Side-chain changes in a minibinder against a Thorarchaeota transcriptional repressor

The site posed a problem of mixed chemistry: hydrophobic and aromatic side chains lay among hydroxyl groups and charges, so a binder had to cover nonpolar surface while giving polar groups suitable partners. It spanned several helices and a loop of a transcriptional repressor from a Thorarchaeota archaeon.

Target sequence, possibly one domain of the protein: MMDLEEVTKRIRWSRHRATPQRLAVYEALCNAGSHPTVTEIYECARRRDPTISLATVYKTLQLFLDIGIVREMGYRNGSTRYDPEMAVHLNLVCIKCGCVDDYEVDLADTLSDVSARTGFLIREHRFEIHGVCSKCKLHTQTYPSRSCSNAVGRGSVVD

Starting minibinder, 63 residues: MDLSYEMEFGDLKIVEGFDEDGNWVVEVWKNGEVVWRAVTDADDFDRSNELVKKAYEIVKALQ

All structures and all shifts in binding were computed predictions, unconfirmed by measurement. Each step was made on, and compared with, the best design so far, called the baseline. Changes always refer to binder residues, and target residues are identified as such.

Step 1. L3V + F45Y + S48D ranked lower than the starting design and was dropped. Loop residue L3 had packed against target V38, L54 and Y58. In the first helix, F45 had rested on target T56 and K59, and S48 had hydrogen-bonded to target S53. The variant could not be placed reliably, and no single change could be blamed.

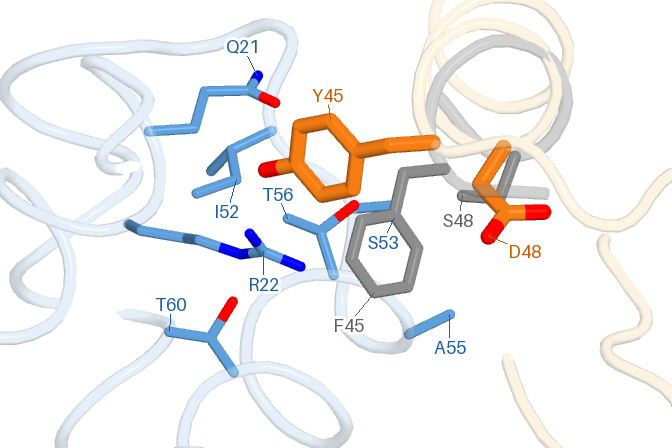
F45Y and S48D overlaid on the earlier pose near target S53, A55 and T56, with old side chains gray, new ones orange and target residues blue. These views use one predicted model apiece and draw its polar contacts as dashes; the text follows the consensus of the predictions, so the two can differ.

Step 2. E16D, in the second strand, was predicted to impair binding. The glutamate had hydrogen-bonded to target Y42 and the backbone of target L54, whereas the variant had no dependable pose. Aspartate keeps the charge but is one methylene shorter, so reach probably mattered.

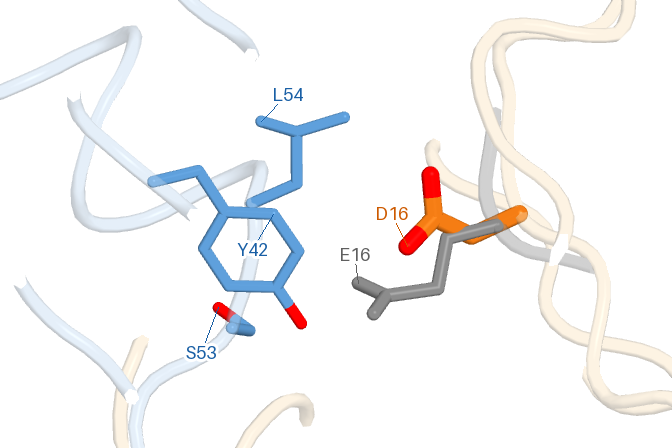
E16D overlaid on the earlier pose, with target Y42, S53 and L54.

Step 3. F45H left the ranking essentially unchanged and was not kept. Histidine lay against target T56 and K59 as phenylalanine had, suggesting that a smaller, more polar ring served about equally well.

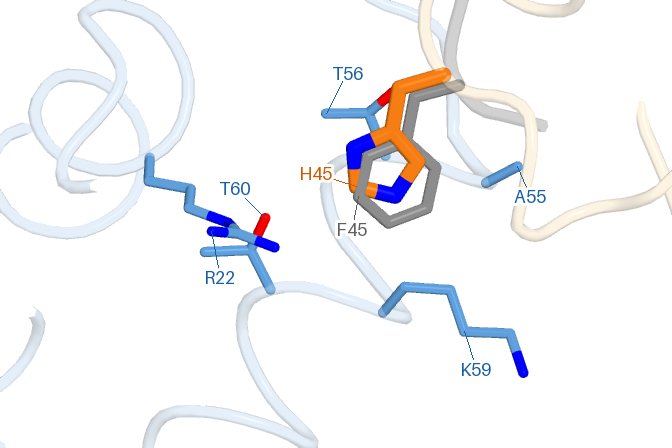
F45H beside target T56 and K59.

Step 4. M1P ranked higher and became the baseline. The N-terminal methionine had made no persistent contact, while proline grazed target Y58. So light a touch hardly explained the gain, although proline may also have stiffened the terminal loop.

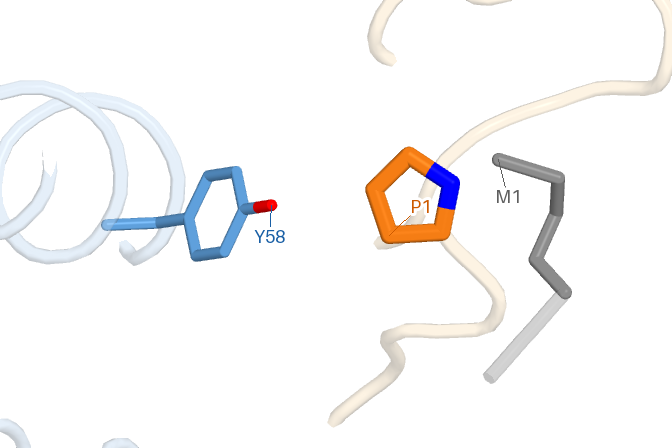
M1P near target Y58, with the old binder overlaid on the new pose.

Step 5. F45L was predicted to improve binding greatly and was carried forward. Leucine retained the packing on target T56 and K59 and added target A55, though binder V52 lost contact with target T51. A branched aliphatic side chain perhaps fitted this helical surface better than either flat ring had.

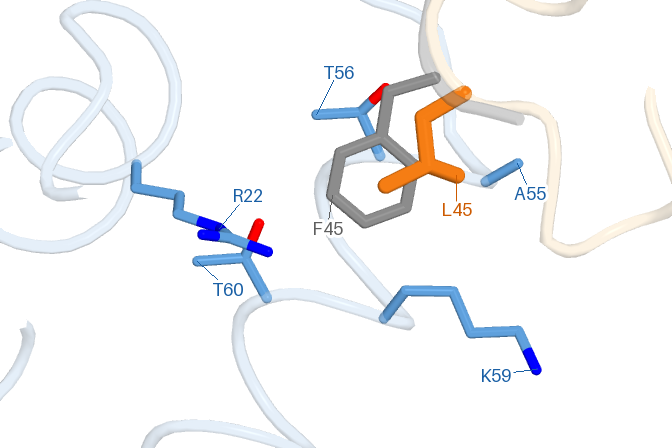
F45L among target A55, T56 and K59.

Step 6. Y5W + E16T + N49L ranked far lower. Y5, in the first strand, had packed on target T39, Y42 and E43 and hydrogen-bonded to target E43 and R46. N49, in the first helix, had bonded to target Q21, S53 and T56. These polar groups and the E16 carboxylate were replaced together, plausibly stranding their partners, but no trustworthy pose emerged to show it.

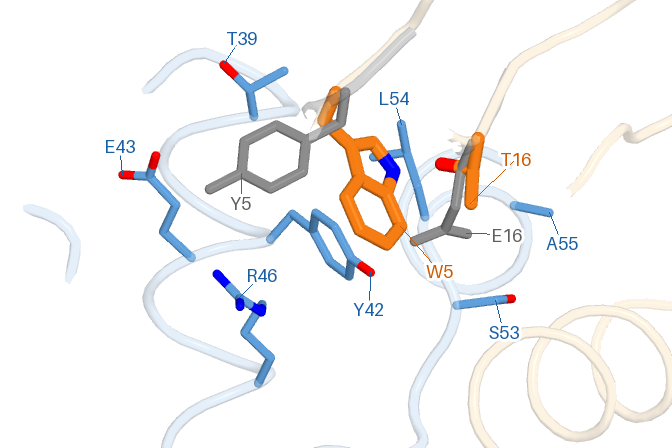
Y5W and E16T overlaid on the earlier pose, with target Y42, E43, R46 and L54.

Step 7. With E16F + F18V + S48R, the design again ranked far lower and could not be positioned with confidence. Phenylalanine could not supply the hydrogen bonds of E16, valine shrank the second-strand residue that had packed on target Y58, and arginine put bulk where serine had met target S53. Any of these could have contributed.

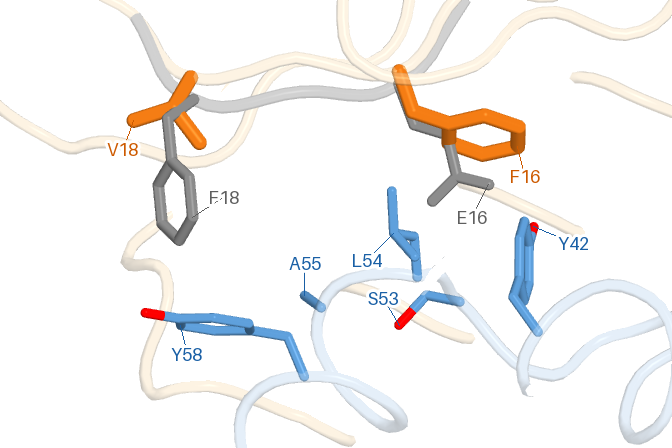
E16F and F18V overlaid on the earlier pose, with target Y42, L54 and Y58.

Step 8. Y56K, in the first helix, was predicted to impair binding severely. In this baseline, the tyrosine had only brushed target R46 and P50. Lysine bonded to the backbone of target P50, and binder V52 regained target T51, but the new positive charge sat close to target R46. Repulsion likely outweighed the added contacts.

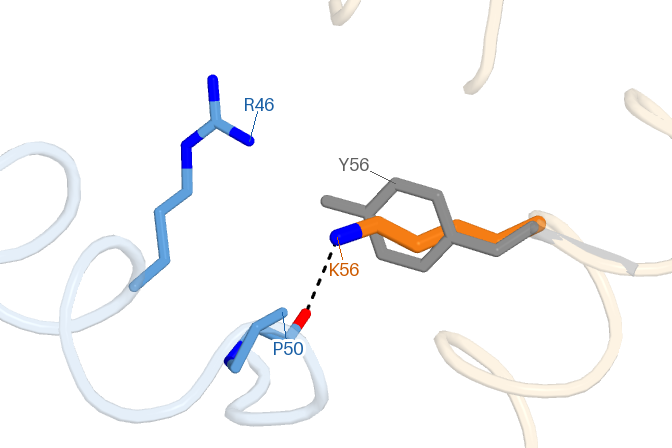
Y56K with target R46 and P50.

Step 9. V52F, in the same helix, ranked far below the baseline. Phenylalanine still packed on target S53, but three other binder residues lost hydrogen bonds: E16 to target Y42, S48 to target S53 and N49 to target Q21. The larger side chain appeared to disturb the fit of the surrounding polar network.

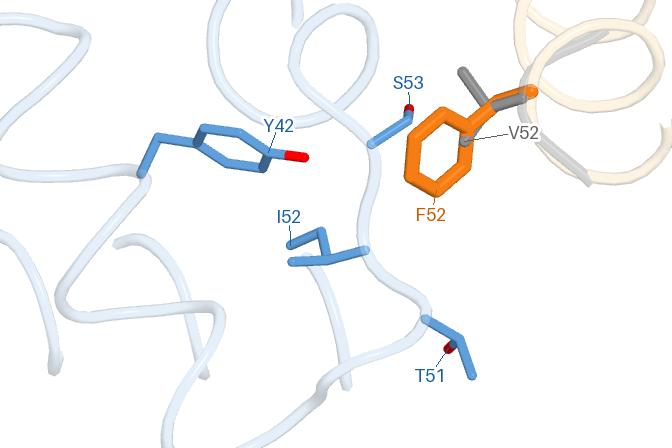
V52F near target Y42, T51 and S53, with the old binder overlaid on the new pose.

Step 10. A large predicted impairment of binding followed L3Y + Y5H + F18W. The original residues had together covered target V38, T39, Y42, E43, L54 and Y58. With two enlarged and one shortened, no reliable pose was found, and the individual effects could not be separated.

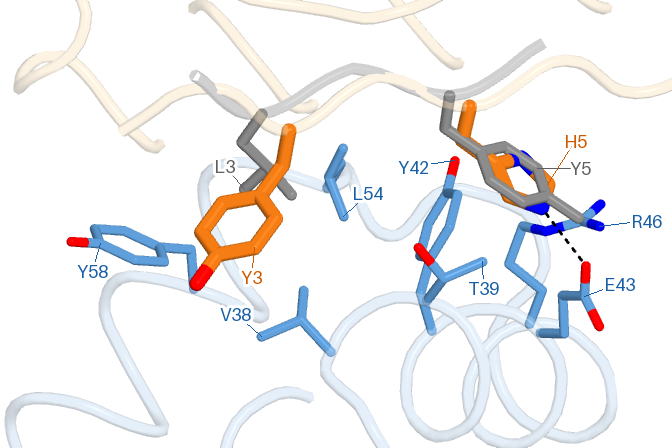
L3Y and Y5H with target V38, Y42, E43 and Y58.

Step 11. L3T ranked far lower. Leucine had spanned target V38, L54 and Y58, while threonine only skimmed target L54. The short, polar side chain presumably left this hydrophobic patch poorly covered.

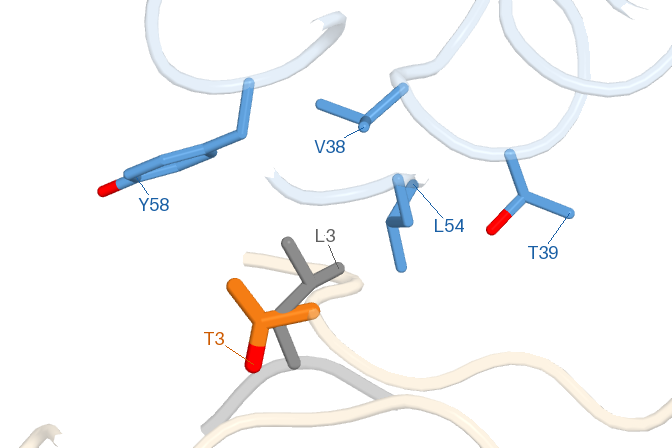
L3T facing target V38, L54 and Y58.

Step 12. K53Y, in the first helix, ranked level with the baseline and was set aside. Both side chains packed on target T51, so the lysine's charge seemed dispensable. Binder V52 gained contact with target T51, while binder N49 lost its bond to target Q21.

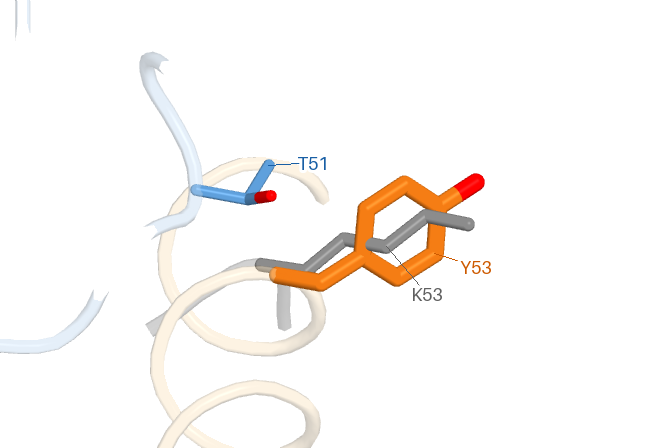
K53Y beside target T51.

Step 13. W24F + L45E + N49D was predicted to improve binding, and all three changes entered the baseline. In the third strand, F24 packed on target S53 and A55 where tryptophan had touched target L54 and A55, and binder F18 gained those latter two contacts. E45 gave up leucine's packing on target A55 and K59, kept target T56 and formed a salt bridge with target R22. D49 preserved the hydrogen bonds to target S53 and T56 but not to target Q21. Binder V52 regained target T51, and binder S48 lost its bond to target S53. Repacking and charge pairing were both plausible sources of the gain.

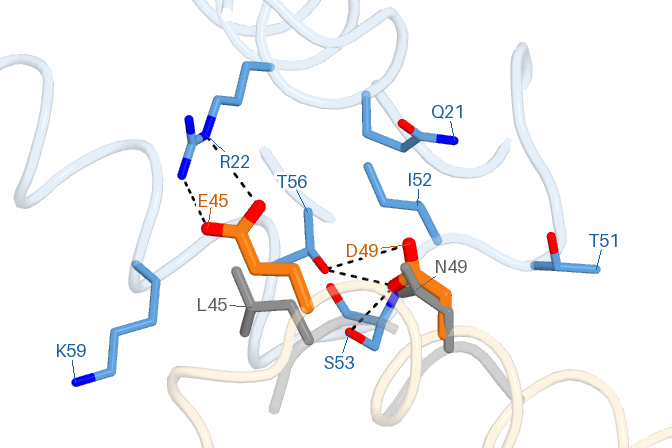
L45E and N49D with target Q21, R22, S53 and T56.

Step 14. F24W, a reversal of one of those changes, ranked far lower. Tryptophan returned to target L54 and A55, and binder F18 lost both contacts. This isolated the value of F24 in the new baseline: its smaller ring apparently left room for F18 to settle against the target.

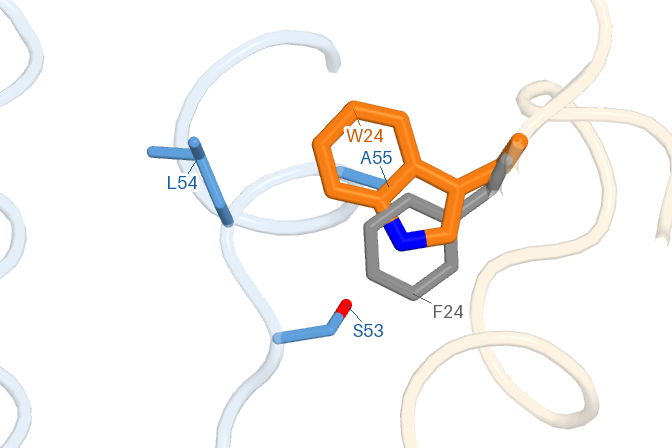
F24W with target S53, L54 and A55.

Step 15. L3F made no appreciable difference to predicted binding and was not adopted. Phenylalanine covered target V38, L54 and Y58 as leucine had, and binder Y5 added packing on target R46. The patch seemed to accept either large hydrophobic side chain.

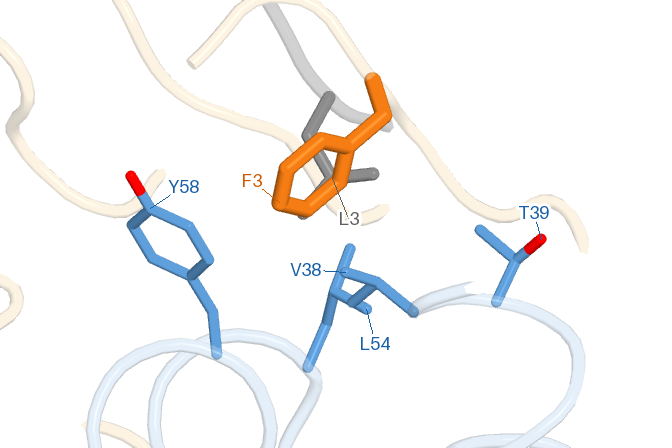
L3F against target V38, L54 and Y58.

Step 16. E16Q ranked about the same, so glutamate stayed. Glutamine kept the hydrogen bonds to target Y42 and the target L54 backbone, although it no longer packed on target Y42. Binder Y56 traded a bond to target R46 for packing on target T51. Alongside E16D, this suggested that length and hydrogen bonding mattered more than charge.

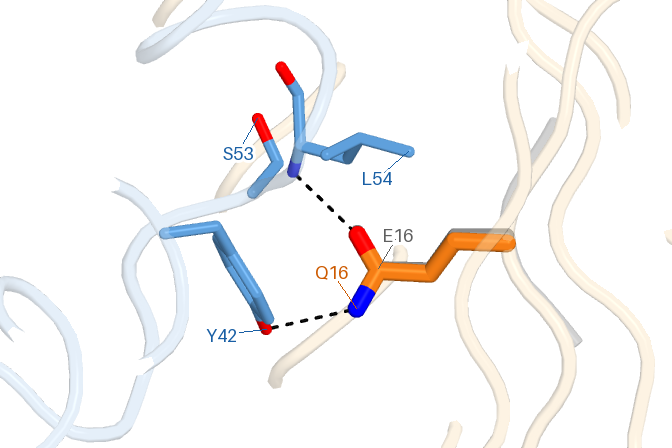
E16Q with target Y42 and L54.

Step 17. D43N, in a loop, was neutral in the ranking and was not retained. A salt bridge with target K59 became a hydrogen bond, implying that an uncharged polar partner sufficed for this lysine.

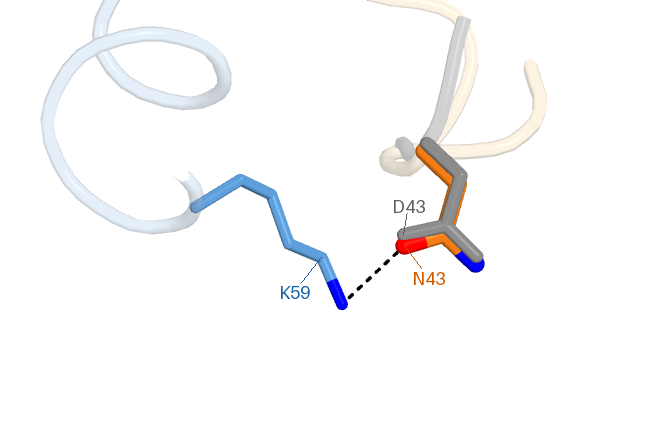
D43N beside target K59.

Step 18. L3S was predicted to impair binding. Serine packed on and hydrogen-bonded to target Y58 but abandoned target V38 and L54, while binder E45 gained packing on target K59. As with threonine, lost hydrophobic coverage was the likely cost. The new contacts may have softened the penalty, though the two steps had different baselines.

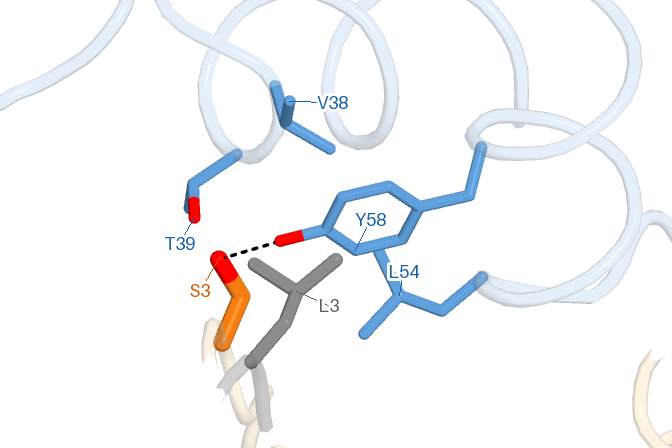
L3S facing target V38, L54 and Y58.

The best design was that of step 13, carrying M1P + W24F + F45E + N49D relative to the start. It ranked far higher than the starting design, and its interface was modelled with confidence.

Final sequence: PDLSYEMEFGDLKIVEGFDEDGNFVVEVWKNGEVVWRAVTDADDEDRSDELVKKAYEIVKALQ

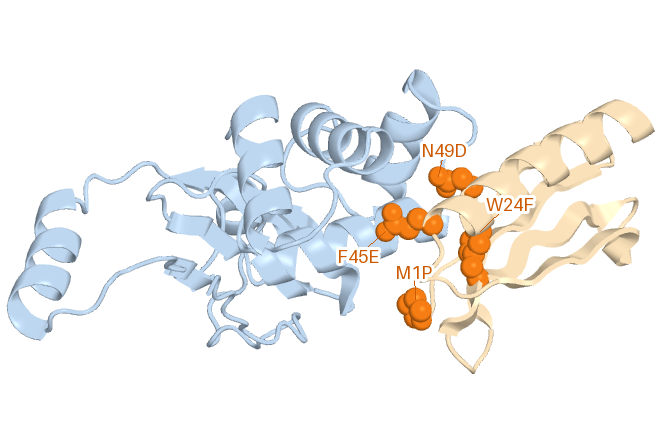
The final complex, with the target pale blue, the binder pale orange and side chains differing from the start as orange spheres.

For the nonpolar surface, the predictions favored leucine or phenylalanine at binder position 3, covering target V38, L54 and Y58, and F24 beside F18 over target L54 and A55. Proline was preferred at position 1, for unclear reasons.

For the polar surface, they favored glutamate or glutamine at binder position 16, long enough to reach target Y42 and the L54 backbone. Position 45 did better with leucine than with phenylalanine. The best design used E45 to pair with target R22 and D49 to bond with target S53 and T56, though neither change was tested alone. It also retained Y5 against target Y42, E43 and R46. Binder position 43 accepted aspartate or asparagine opposite target K59, and position 53 accepted lysine or tyrosine.

The predictions disfavored small polar residues at binder position 3, shortening at 16, tryptophan at 24 in the final setting, phenylalanine in place of the compact V52, and a positive charge at 56 next to target R46.